Engineer: The target is mannose-1-phosphate guanylyltransferase 1: MELPYRVEKPWGYELVWARTDRYVGKIIHIEPGHLLSLQYHNQKDETIFVLRGEIIFRIKEGEKLVERRMREGESCHIPPLTVHQMEAVSSADLLEASTPELDDVVRLEDRYGRV

The starting design is an 82-residue minibinder: NEMDAKLMLTLFPHYKRFEKSGDVEYMAGIVERVIGIPEDPKLKKLLRKLLEYVKAGDKKGAKEQVKKIQNEPIVRKEIAKQ

How does it sit?

Analyst: All structures and outcomes here are computed, so experiments might disagree. On binder helix 1, L7 rests against target Y40 and T10 against target N42, while H14 hydrogen-bonds to the target's N42 backbone and Q43. On helix 2, I30 and V34 meet target L81, R33 engages the target's P79 to T82 loop, G36's backbone bonds to target K60, and I37 covers target Y40 and V83. Binder K44, on helix 3, forms a salt bridge with target E63.

Engineer: Does the binder mutation I37W weaken binding?

Analyst: No, it strengthens predicted binding, and becomes the baseline. Tryptophan keeps target Y40 and V83 and also reaches L81. That nonpolar coverage may offset the contacts lost by binder L7, R33 and G36.

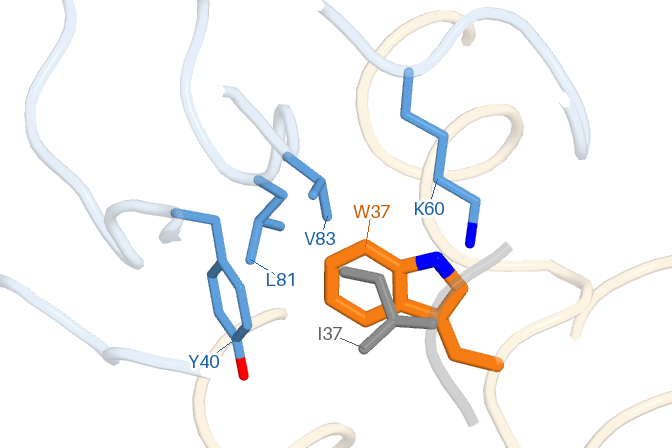
I37W beside target Y40, K60, L81 and V83, with the old side chain gray, the new orange and target residues blue. Throughout, dashed lines are the polar contacts of just the one model drawn; the description keeps to bonds found in a majority of the models.

Engineer: Would H14Y with A56S help or hurt?

Analyst: Hurt badly, with no reliable binding arrangement predicted. Tyrosine may be unable to reproduce histidine's hydrogen bonds to target N42 and Q43. Binder A56, on helix 3, has no stable target contact, but neither mutation is isolated.

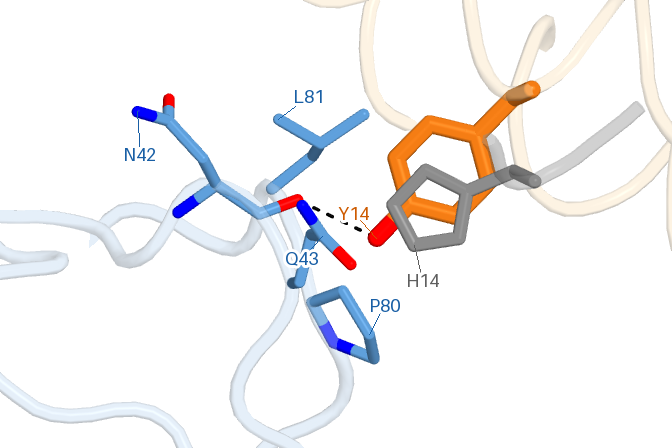
H14Y near target N42, Q43, P80 and L81.

Engineer: Characterise the outcome of L11G.

Analyst: Severely impaired predicted binding, with no dependable placement. This leucine only grazes target L81, so contacts explain little. Flexible glycine may destabilise helix 1.

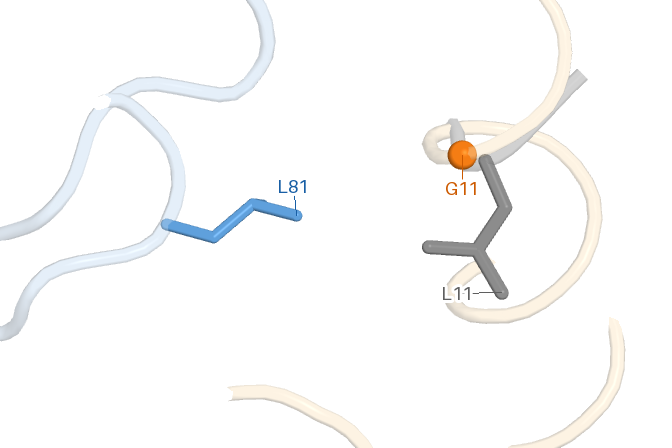
L11G beside target L81.

Engineer: Is the R17G candidate an improvement?

Analyst: No, a predicted regression. Only a faint contact with target Q43 disappears, so glycine may again be loosening helix 1.

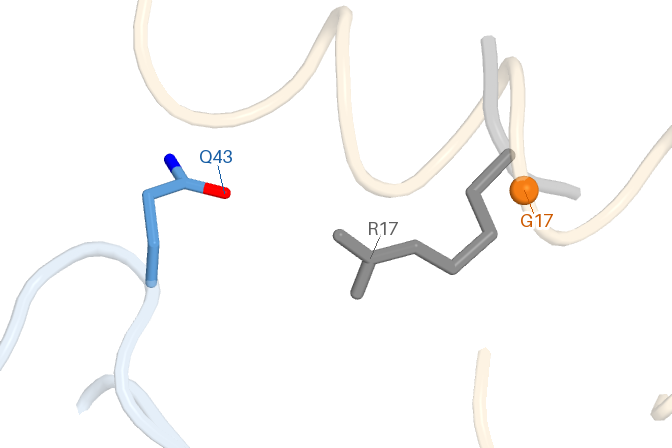
R17G beside target Q43.

Engineer: Does T10A weaken binding?

Analyst: No, modelled binding strengthens, and the mutation joins the baseline. Alanine keeps the packing against target N42 and a backbone hydrogen bond to target Q43. With contacts unchanged, its greater preference for helices is a possible explanation.

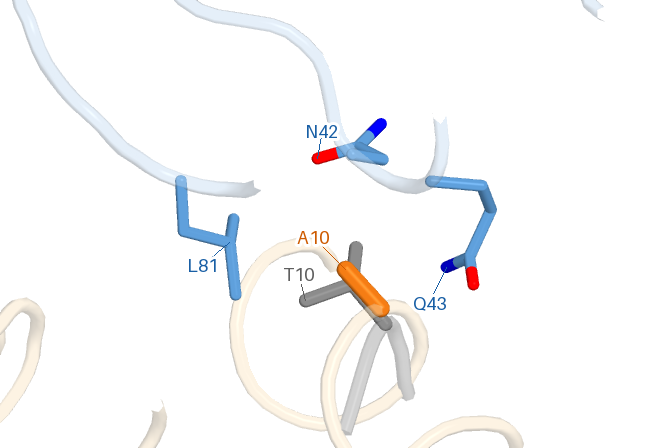
T10A near target N42, Q43 and L81.

Engineer: Would A10Q help or hurt?

Analyst: Neither, really, in the prediction, so alanine stays. Glutamine adds a hydrogen bond to target Q43, perhaps offset by the cost of shedding water and immobilising a flexible side chain.

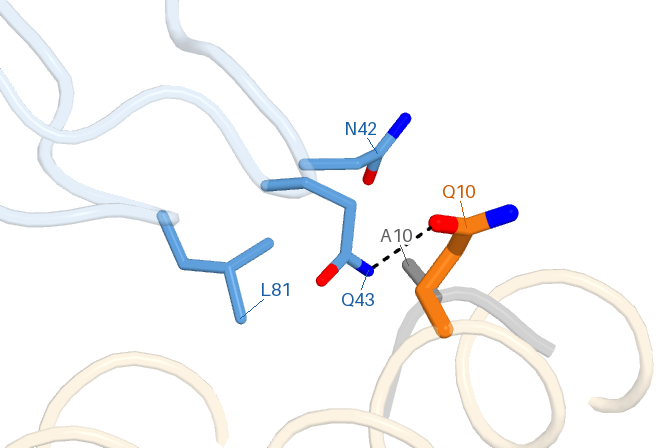
A10Q near target N42, Q43 and L81.

Engineer: Characterise H14Q together with W37I.

Analyst: Greatly impaired predicted binding. Glutamine still bonds to target Q43 but loses the N42 backbone, and isoleucine gives up target L81. Elsewhere, binder L7, L11 and G36 gain contacts, while I30 leaves target L81 and R33 loses its bond to target P80. This candidate alone cannot apportion the damage.

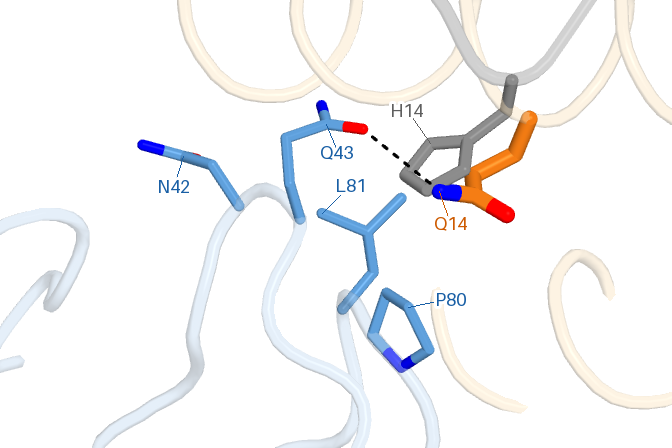
H14Q near target N42, Q43, P80 and L81.

Engineer: Does G36R with W37V improve binding?

Analyst: No, a large predicted regression, without a trustworthy docking arrangement. Valine may cover target Y40, L81 and V83 poorly, or arginine may crowd the neighbouring surface.

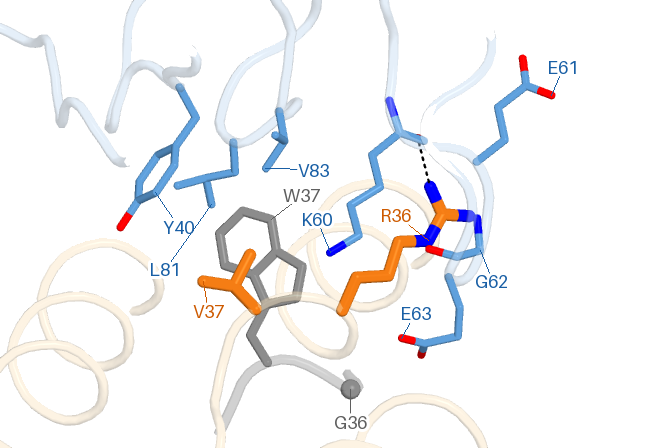
W37V and G36R near target Y40, K60, E63, L81 and V83.

Engineer: Does R33D with G36M weaken binding?

Analyst: Yes, sharply, and the predicted complex is uncertain. Binder R33 hydrogen-bonds to the target's P80 backbone and T82. Aspartate is shorter and cannot donate those bonds, though methionine's bulk could also contribute.

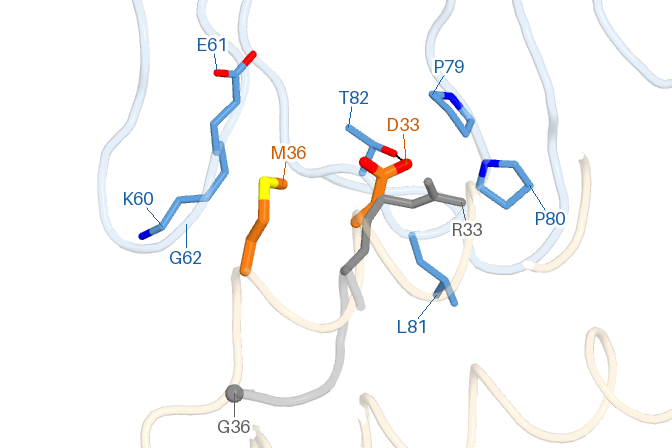
R33D and G36M near target K60, P79, P80, L81 and T82.

Engineer: Would P13E help or hurt?

Analyst: Hurt, by the prediction. Proline on helix 1 lies against target Q43, which glutamate only brushes. Binder R17 gains a hydrogen bond to that residue, but A10 loses its own, and binder W37 slips off target L81. Those losses may outweigh the gain.

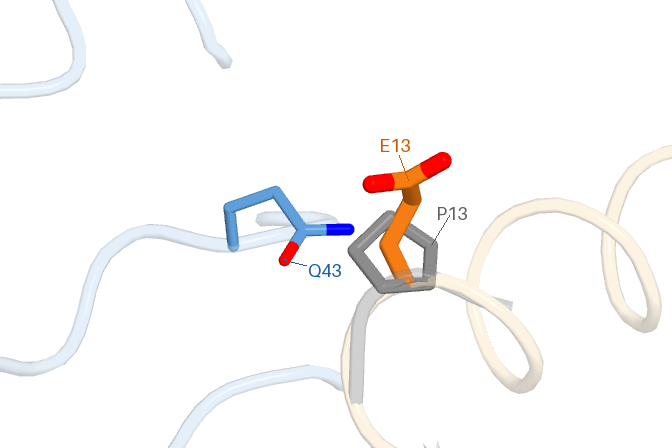
P13E beside target Q43.

Engineer: How would you characterise V34A?

Analyst: Strongly impaired binding is expected. Alanine no longer reaches target L81, and binder W37 shifts from there to target L108. Binder R33 picks up L81, but apparently cannot replace valine's hydrophobic packing.

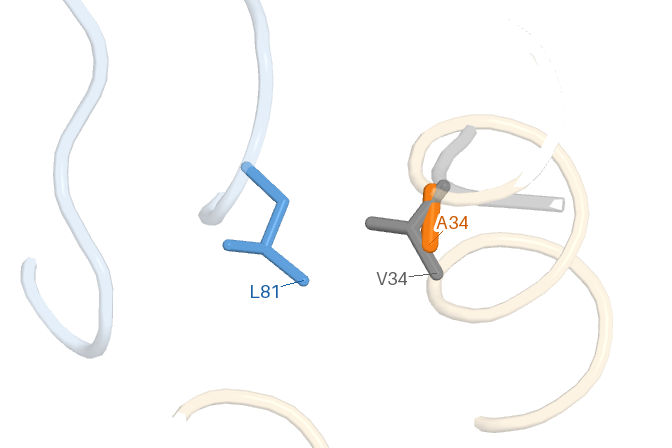
V34A beside target L81.

Engineer: Is A10E an improvement?

Analyst: No, predicted binding is neither better nor worse. Like glutamine, glutamate keeps the existing contacts and adds a hydrogen bond to target Q43 without evident benefit.

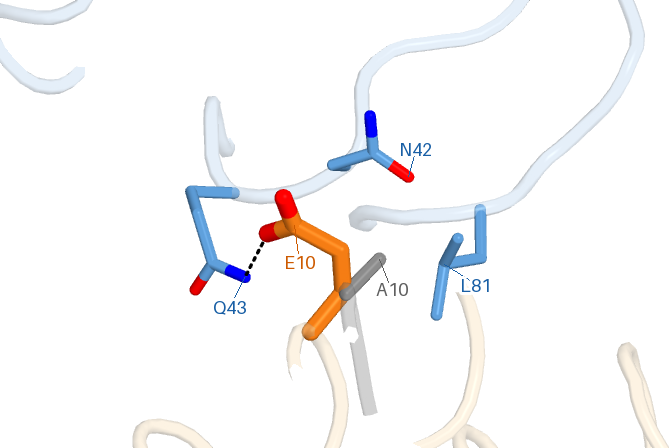
A10E near target N42, Q43 and L81.

Engineer: Does W37I alone weaken binding?

Analyst: No, it strengthens computed binding, and isoleucine returns to the baseline. It gives up target L81, but binder L7, R33 and G36 regain target Y40, L81 and K60 respectively. The earlier preference for tryptophan reverses with binder A10 present, and the contacts don't explain why. This also implicates H14Q in the loss when the two are paired.

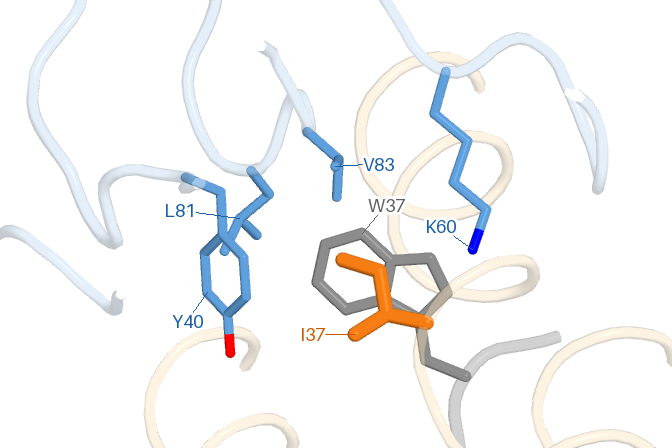
W37I near target Y40, K60, L81 and V83.

Engineer: Would K59F help or hurt?

Analyst: Neither, as modelled, so lysine stays. Neither side chain holds a target contact from this helix 4 position, although binder R17 gains a hydrogen bond to target Q43.

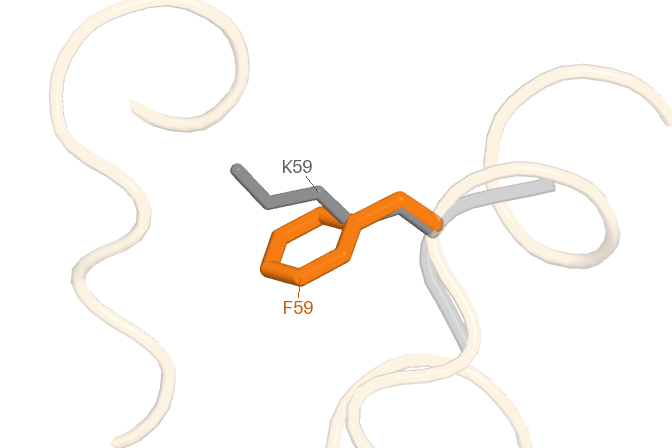
K59F, with no target residue close enough to draw.

Engineer: Characterise I30L with R33F.

Analyst: Heavily impaired predicted binding, with no convincing fit. Phenylalanine cannot supply arginine's hydrogen bonds to target P80 and T82, and leucine may sit differently against target L81. Either could be responsible.

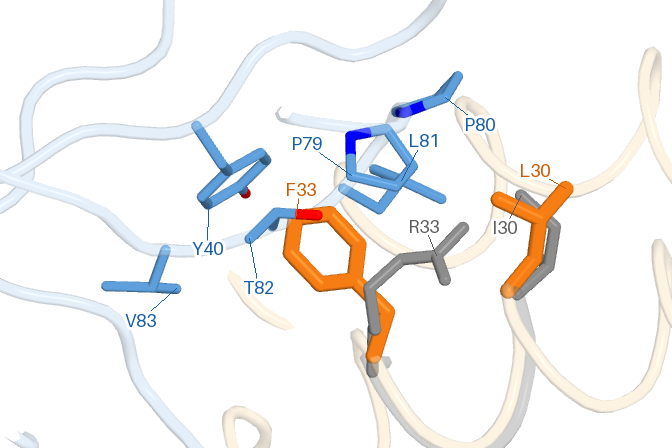
R33F and I30L laid onto the earlier design's pose, near target Y40 and P79 through V83.

Engineer: Does A10L with P13Y improve on the baseline?

Analyst: No, a predicted regression. Leucine reaches target L81, but both mutated positions let go of target Q43. Binder H14 loses its hydrogen bonds and L7 leaves target Y40. New packing by binder M3, I35 and I37 seems insufficient to compensate.

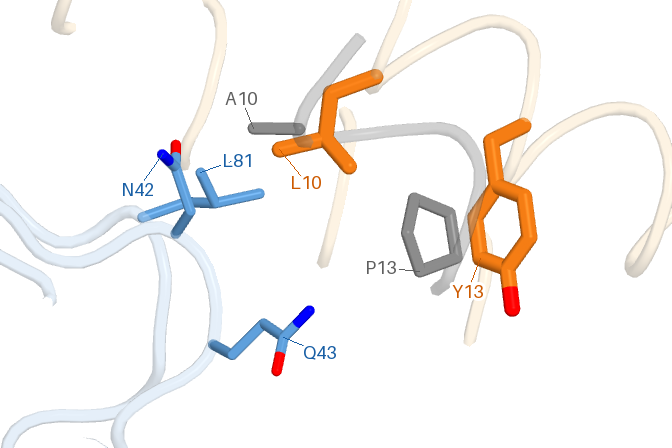
A10L and P13Y near target N42, Q43 and L81.

Engineer: Does L7W with G36R weaken binding?

Analyst: Yes, greatly in the prediction, which leaves the placement unresolved. Both add bulk where the baseline already meets the target, at Y40 and K60 respectively, so crowding at either site is plausible.

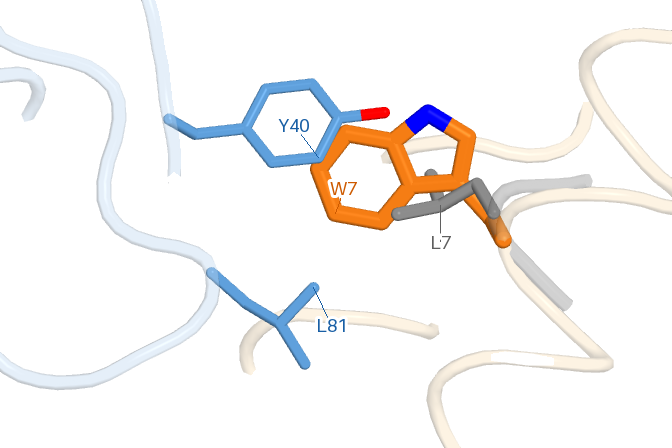
L7W near target Y40 and L81.

Engineer: Would P13E with G36A help or hurt?

Analyst: Help, by the prediction, and both are kept. Alanine retains the backbone bond to target K60 and adds packing against it. Glutamate again only skims target Q43, which trades its hydrogen bond with binder A10 for one with R17. Since P13E alone hurts, G36A is the likelier contributor, but that comparison has a different baseline and G36A is never isolated.

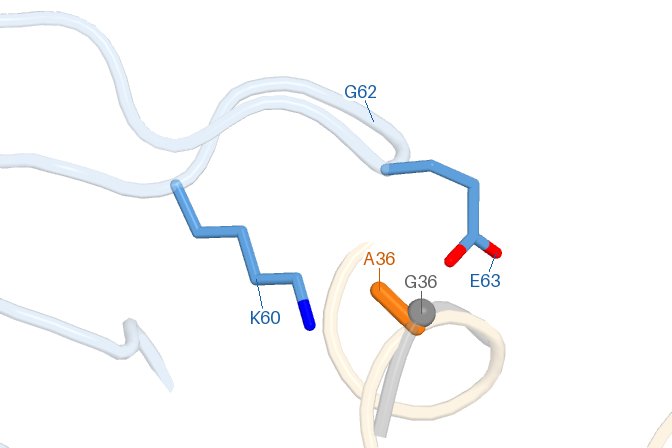
G36A near target K60, G62 and E63.

Engineer: Which design is best overall?

Analyst: The one carrying T10A, P13E and G36A, with a confidently modelled interface and far better predicted binding than the start: NEMDAKLMLALFEHYKRFEKSGDVEYMAGIVERVIAIPEDPKLKKLLRKLLEYVKAGDKKGAKEQVKKIQNEPIVRKEIAKQ

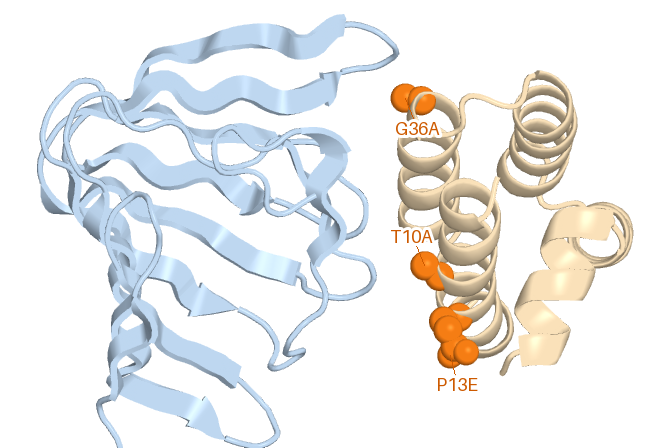
The final complex, with the target pale blue, the binder pale orange and side chains that differ from the start as orange spheres.

Engineer: What does this target want from a binder?

Analyst: The predictions favor hydrophobic packing flanked by well-placed hydrogen bonds. Binder I30 and V34 cover target L81, while L7 and I37 meet target Y40. Isoleucine or tryptophan can serve at 37, depending on context. The polar contacts favor histidine at binder 14 for target N42 and Q43, and probably arginine at 33 for target P80 and T82. Binder R17 also bonds to target Q43, and K44 keeps its untested salt bridge to target E63.

Alanine suits binder position 10, where extra hydrogen bonding brings no predicted gain, and appears to suit 36, against target K60. The predictions disfavor glycine at binder 11 or 17, shrinking V34 and replacing H14. Substituting R33 or putting a bulky residue at 36 also looks risky, although that evidence comes only from paired mutations.